# Swapping side chains in a minibinder against a restriction enzyme domain protein

The target was a Type I restriction enzyme R protein N-terminal domain-containing protein from Desulfovibrionales.

Target sequence: MHEVKFDQVIQDYLTGKDLQMTTYEDIRQALARILVEEKGYPVQNIKPRYKLPLGLDDIDYTINLDFLVTIDEQPAMILGFCPGAVSTYITQYVSAARIFPGGPVPFVLVTDSTDAALVRVKDKKEICRGYHCIPTWQHLQEIFKECPPCTFTTERQLKEKRVAHAMFALSDGYCSSSCEITSDKSQADS

Starting binder: MEDLDKEEFLKFVKKVLKILKVVKKLDDNDFNDEEIYEIAYAFVTNRFPEYGDKDEFKKLFEKYYN

Structure prediction before any mutation:
Amino acid sequence: MHEVKFDQVIQDYLTGKDLQMTTYEDIRQALARILVEEKGYPVQNIKPRYKLPLGLDDIDYTINLDFLVTIDEQPAMILGFCPGAVSTYITQYVSAARIFPGGPVPFVLVTDSTDAALVRVKDKKEICRGYHCIPTWQHLQEIFKECPPCTFTTERQLKEKRVAHAMFALSDGYCSSSCEITSDKSQADS
Amino acid sequence: MEDLDKEEFLKFVKKVLKILKVVKKLDDNDFNDEEIYEIAYAFVTNRFPEYGDKDEFKKLFEKYYN
């Protein structure tokens, strides 16, 4: 599934910056509004279009995450849009969460805009299923406070980086066009 | 025309299954064959929705995954 760029410009809800309209950008903007207006997330705790360099010696690859939510400047949850069945995308987001600099991100929320899975990263457990599982800000803070620290060996982290690379590369066509406005308007859909 | 589309479809199926086989080898405890089947089917039908017959895909999975 590939994301198509349009000539239309929209204003990013979270940052106020101009964005080029794309196939899924409306969905990302709607998710941002839900987080703030319905679920009570402070705008400053949501980082849109977060770039996570993979950190493999033999591969130069950067993972694009739709949203990173922080609590007291600590990563608390990755929120990812997927253009297919939610369960299909859980593995790549959990692997991305496990390889974060400074330690694993404890939660992942994957959604296709009609369904969602909230997943605890430590054990890859789906703790809630359904679009209602996008946690309120208060609930996220509660489960974040209760979550025990987890670490992975260097060997396990390398394996997780390889999993994240393979899975995100397989699906990479739908997220790569979410951009702030630039001078390049000639990109063709492939 | 349909022959070219089918060639592209089969090429993509093989690519998806090759990637997923590598992924399973790197992280055996988080990945089982049923998950790989469901992931492969989702990626393939998202890209080529006209080739979404499950019986046909199951044959391709058995042929190219193992």

All structures and binding effects here were computed, and none was measured.

## Mutant 1: Asp30Glu

Asp30Glu appeared inconsequential for predicted binding, so the starting binder remained the reference. The longer loop residue kept its salt bridges to target Arg98 and Arg156 and stayed near the like-charged Glu160, but lost its contacts with Lys124. Those contacts seemed dispensable.

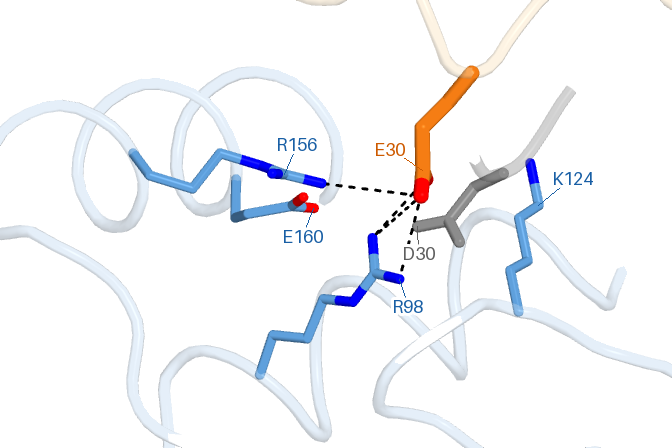
Asp30Glu, with the old side chain gray, the new one orange, and target Arg98, Lys124, Arg156 and Glu160 blue. Only one of the repeated predictions is pictured each time, with dashes for its possible hydrogen bonds; the text follows the consensus of the predictions, so the two can differ.

## Mutant 2: Leu10Glu

The prediction for Leu10Glu: probably a neutral change. Neither side chain at this helix 1 position touched the target consistently, which may explain why a charge was tolerated. Binder Phe43 gained contact with target Tyr174, but the swap was not kept.

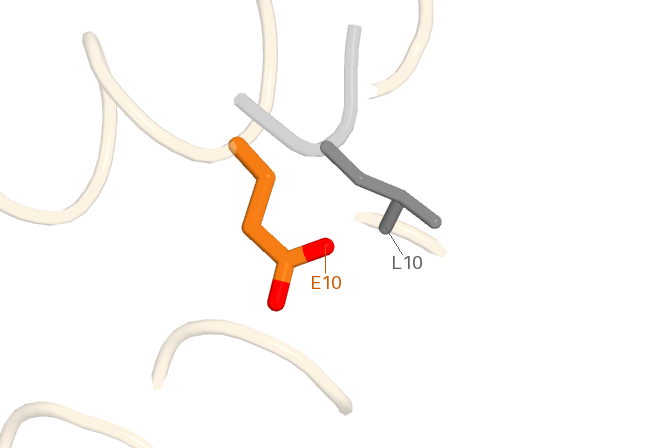
Leu10Glu, with no target residue near enough to draw.

## Mutant 3: Glu38Met and Phe43Val

Predicted affinity after Glu38Met and Phe43Val stood below that of the reference, and the mutant could not be placed reliably. In helix 2, Glu38 had only grazed target Thr88, whereas Phe43 had rested against Thr88, Tyr89, Leu170 and Ser171. Losing that broad ring was a plausible cause, though neither swap was tested alone.

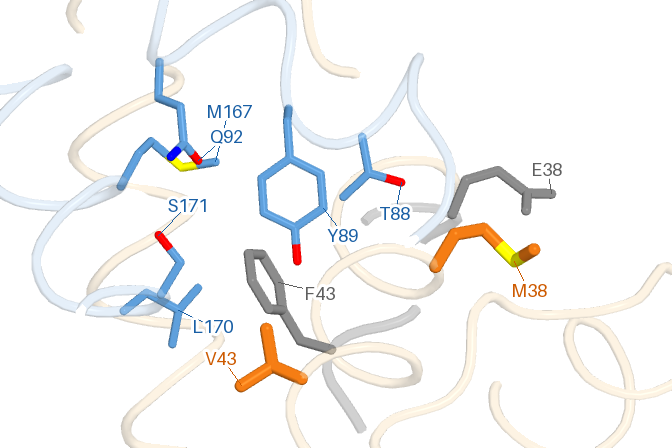
Phe43Val and Glu38Met laid onto the reference pose, near target Thr88, Tyr89, Leu170 and Ser171.

## Mutant 4: Asn29Asp and Arg47Lys

Asn29Asp with Arg47Lys was worth a look, because it left modelled binding unmoved. Loop position 29 made no lasting contact either way, and in helix 2, lysine brushed target His2 as arginine had. Both positions seemed peripheral, and the reference stayed.

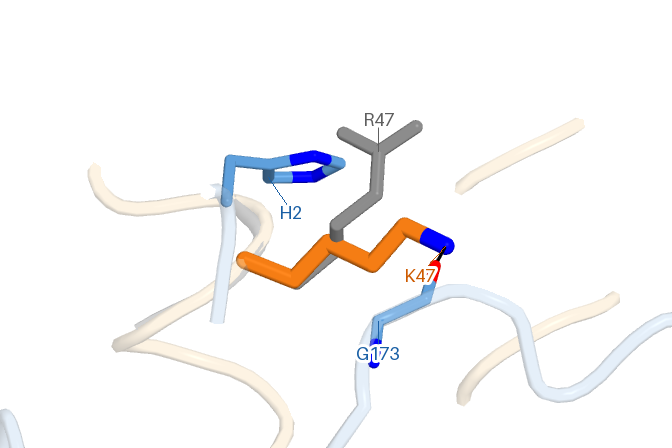
Arg47Lys near target His2 and Gly173, with the old binder laid onto the new pose.

## Mutant 5: Arg47His

With Arg47His, the binder was predicted to hold the target about as firmly. Histidine skimmed target Leu170, Ser171 and Gly173 instead of His2. The binder shifted: its Leu26 moved from target Arg162 to Lys159, its Leu20 left Met167, and its Asp30 lost the bridge to Arg98. The swap was set aside.

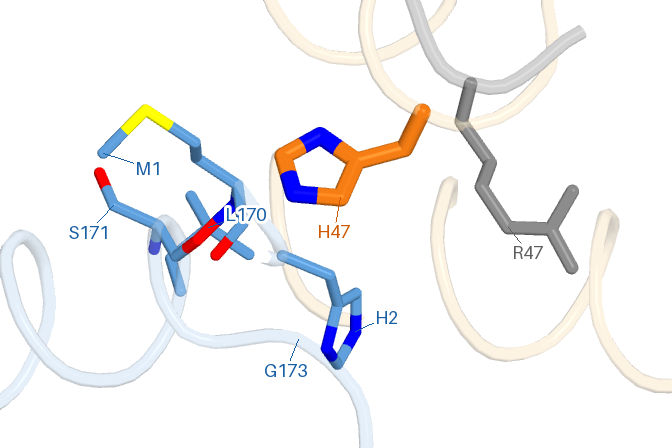
Arg47His beside target His2, Leu170, Ser171 and Gly173.

## Mutant 6: Leu26Glu and Asn46Asp

Leu26Glu with Asn46Asp was likely a wash in the predictions. Position 26 in helix 1 traded packing against target Arg162 for glancing contacts, while position 46 in helix 2, previously loosely engaged, hydrogen-bonded to the backbone of target Met1. Binder Asp27 gained a salt bridge to target Lys124 as binder Asp30 lost both of its own. Gains and losses may have cancelled, and neither swap was kept.

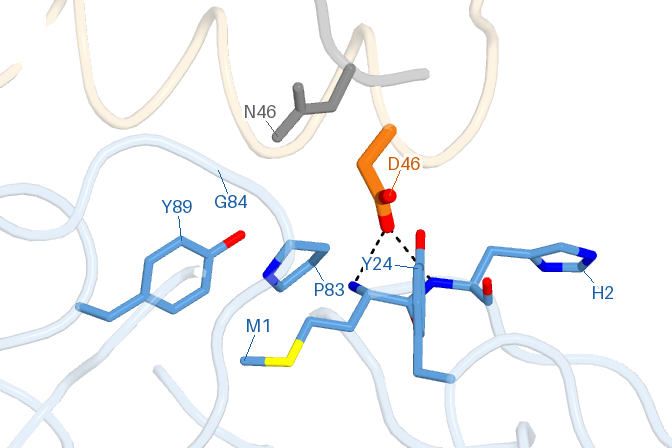
Asn46Asp among target Met1, Pro83, Gly84 and Tyr89.

## Mutant 7: Val23Ala

Val23Ala appeared to make little difference to computed binding. The smaller helix 1 residue still met target Val163 but no longer reached Met167. The pose shifted, breaking binder Asp30's salt bridges and moving binder Leu26 from target Arg162 to Arg156 and Lys159, which perhaps compensated. Valine stayed.

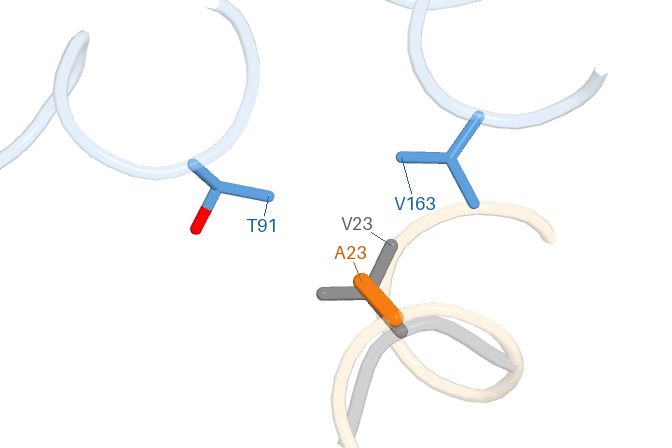
Val23Ala near target Thr91 and Val163, with the old binder laid onto the new pose.

## Mutant 8: Ala42Asp

The computed verdict on Ala42Asp: probably a better binder. In helix 2, alanine had simply leaned on target Thr88. Aspartate kept that contact and added a hydrogen bond, plausibly helping because a carboxylate pairs well with threonine's hydroxyl. The binder shifted, and its Asp30 again lost both salt bridges. This mutant became the reference.

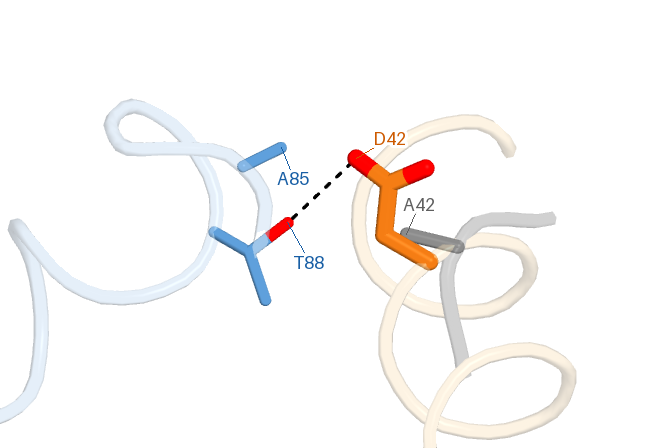
Ala42Asp beside target Ala85 and Thr88.

## Mutant 9: Lys11Met and Phe12Ile

After Lys11Met and Phe12Ile, expected affinity fell below that of the reference, and no trustworthy binding arrangement emerged. In helix 1, Lys11 had lacked a steady partner, while Phe12 had lain against target Leu170. Removing the ring may have hurt, but the two swaps could not be separated.

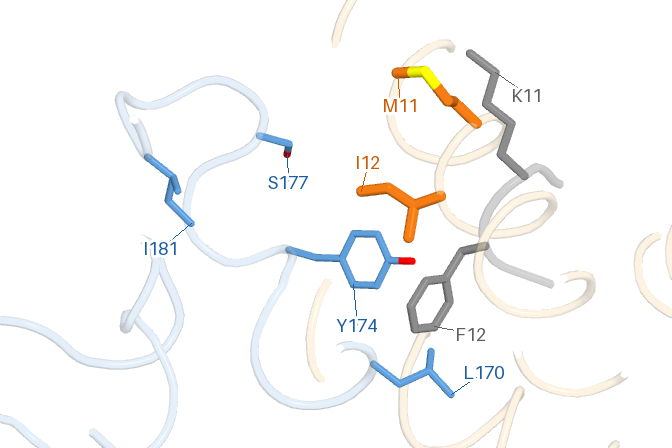
Phe12Ile and Lys11Met with target Leu170, Tyr174, Ser177 and Ile181.

## Mutant 10: Ile19Met and Arg47Lys

Ile19Met with Arg47Lys deserved a look, because it impaired predicted binding. In helix 1, methionine kept target Ala166 and Leu170 but lost Met167, and position 47 lost its faint touch on target Gly173. The pose shifted, taking binder Phe12 off target Leu170. Flexible methionine may have fitted less well than branched isoleucine, although it was not tested alone.

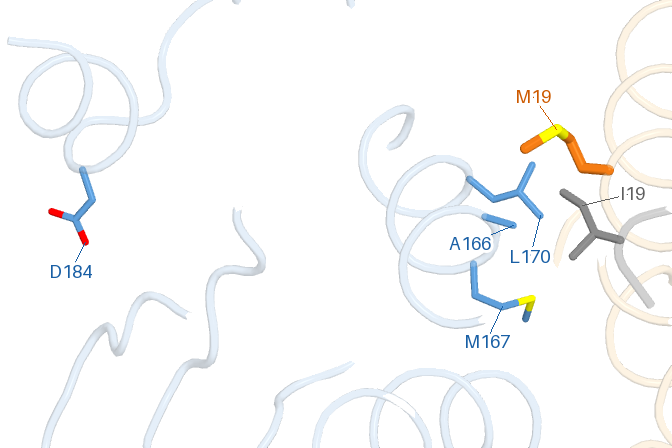
Ile19Met near target Ala166, Met167 and Leu170.

## Mutant 11: Ile19Val

With Ile19Val, the modelled binder held the target about as firmly. Valine also kept target Ala166 and Leu170 and lost Met167, so that loss alone hardly explained the previous mutant. Binder Phe43 gained target Tyr89. A compact, branched side chain seemed sufficient at position 19, and isoleucine stayed.

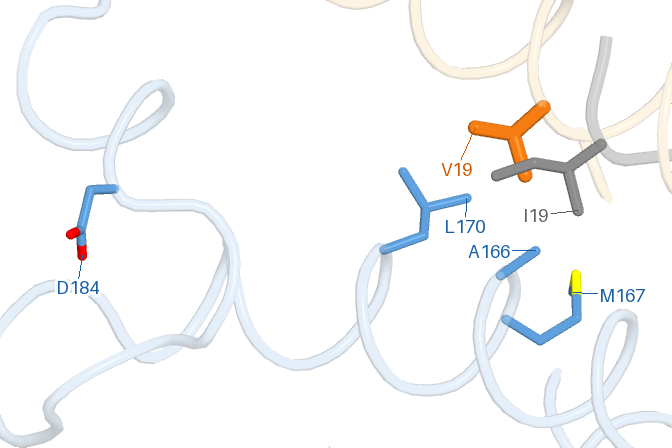
Ile19Val near target Ala166, Met167 and Leu170.

## Mutant 12: Arg47Tyr

Arg47Tyr was likely a setback for predicted binding. Where arginine had grazed target Gly173, tyrosine settled against His2 and Tyr174. The binder shifted, bringing its Phe12 and Phe48 onto target Tyr174 too. These added contacts did not explain the decline.

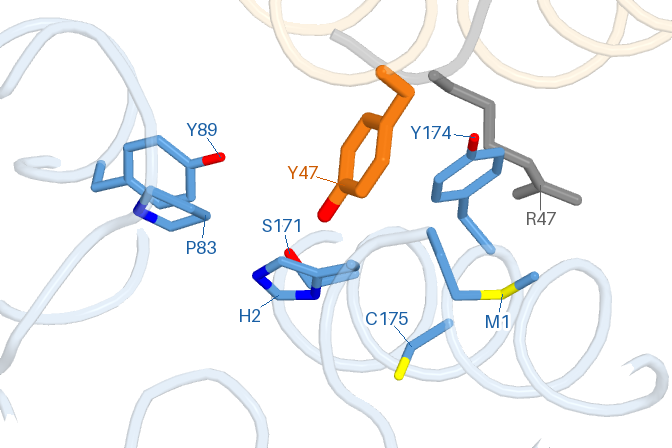
Arg47Tyr among target His2, Tyr89 and Tyr174.

## Mutant 13: Phe12Ile and Phe43Tyr

Phe12Ile with Phe43Tyr appeared detrimental to computed binding and left the binder's placement uncertain. Both original rings had touched target Leu170, with Phe43 also covering target Thr88 and Met167. A hydroxyl might suit that largely nonpolar patch poorly, but Phe12Ile, shared with mutant 9, could equally have been responsible.

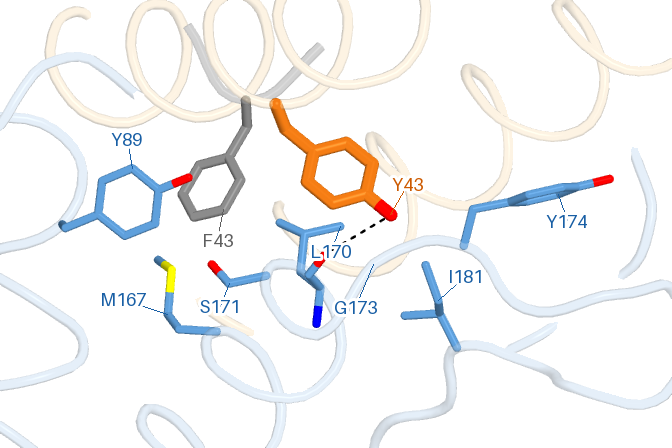
Phe43Tyr near target Tyr89, Met167, Leu170 and Ser171.

## Mutant 14: Asn46Val

The prediction for Asn46Val: probably a better binder. Asn46 had made a backbone-to-backbone hydrogen bond with target Met1. Valine instead nestled against target Pro83, whose nonpolar ring plausibly suited it. In the shifted pose, binder Val23, Phe31 and Asp42 gained target Met167, Thr91 and Gly84, respectively, while binder Phe12 left Leu170. Val46 joined Asp42 in the reference.

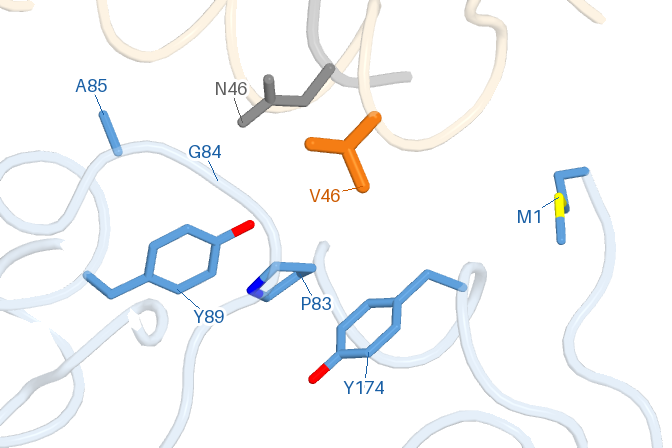
Asn46Val beside target Met1, Pro83 and Gly84.

## Mutant 15: Phe43Leu

Modelled affinity after Phe43Leu stood below that of the reference. Phenylalanine had spanned target Thr88, Tyr89, Met167, Leu170 and Ser171, while leucine reached only Thr88. The binder shifted, and its Leu20 and Val23 left target Met167. This single swap suggested that position 43 needed the ring's breadth as well as its hydrophobicity.

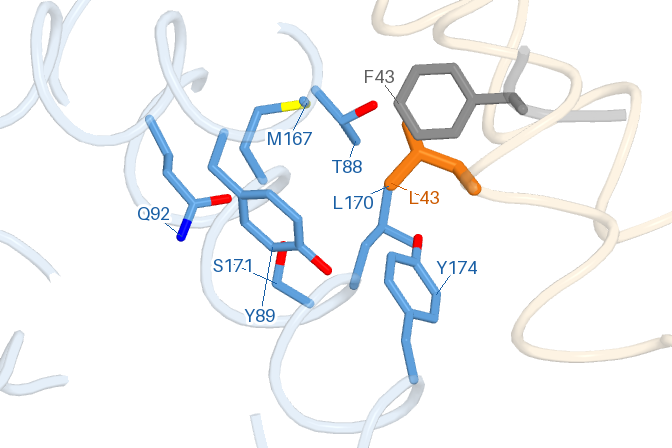
Phe43Leu among target Thr88, Tyr89, Met167, Leu170 and Ser171.

## Mutant 16: Asp27Leu and Arg47Lys

Asp27Leu with Arg47Lys was worth a look, because it improved predicted binding. In the loop, Asp27 had only brushed target Lys124, whereas leucine found a nonpolar partner in Val163. Position 47 had no steady contact before or after. Leucine therefore seemed the likelier contributor, though it was never isolated. Both swaps entered the reference.

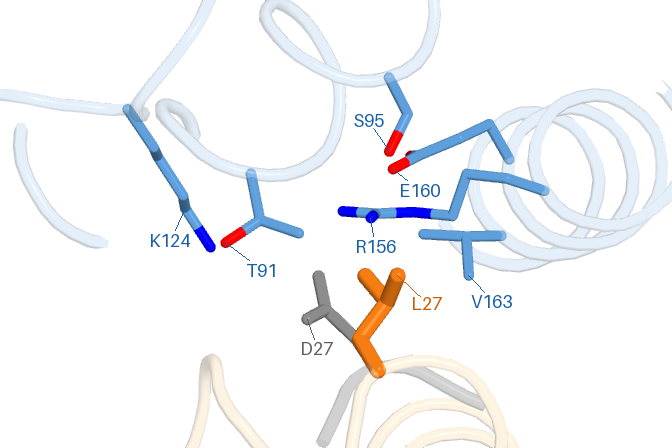
Asp27Leu near target Lys124, Glu160 and Val163.

## Mutant 17: Leu26Phe and Leu27Val

With Leu26Phe and Leu27Val, the binder was expected to hold the target less firmly. Both leucines had met target Val163. Phe26 kept it and added target Lys159, but Val27 moved to target Arg156. Binder Val23 and Phe31 also lost target Val163 and Thr91, respectively. Looser packing may have outweighed a new salt bridge from binder Asp28 to target Arg98.

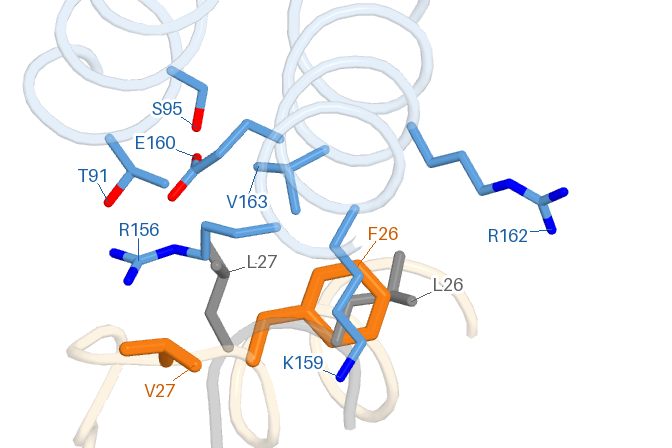
Leu26Phe and Leu27Val near target Thr91, Arg156, Lys159 and Val163.

## What the target wanted

The best design was mutant 16, carrying Asp27Leu, Ala42Asp, Asn46Val and Arg47Lys. It was predicted to bind far better than the start, with a confidently modelled interface.

Final binder: MEDLDKEEFLKFVKKVLKILKVVKKLLDNDFNDEEIYEIAYDFVTVKFPEYGDKDEFKKLFEKYYN

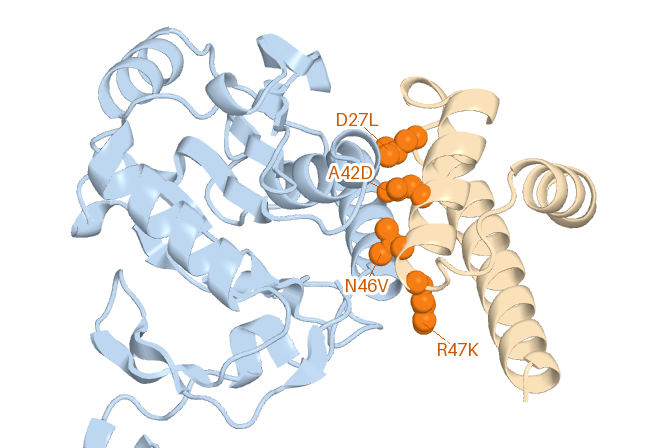
The final complex, with the target pale blue, the binder pale orange and the changed side chains as orange spheres.

The predictions favored a mostly nonpolar interface. Binder Val16, Ile19, Val23, Leu26 and Leu27 lined the target helix bearing Val163, Ala166, Met167 and Leu170, while binder Phe31 and Ile39 covered target Thr91 and Thr88. Phenylalanine at binder position 43 linked the two patches. Nearby, the models favored aspartate at 42, hydrogen-bonded to target Thr88 and the Ala85 backbone, and valine at 46 against target Pro83.

In the binder, valine at 19 and alanine at 23 were tolerated, and Asp30's salt bridges seemed expendable. The predictions argued against shrinking Phe43 or putting tyrosine at 47. Less certainly, since these swaps came in pairs, they also disfavored isoleucine at 12, methionine at 19, tyrosine at 43 and replacing the leucines at 26 and 27.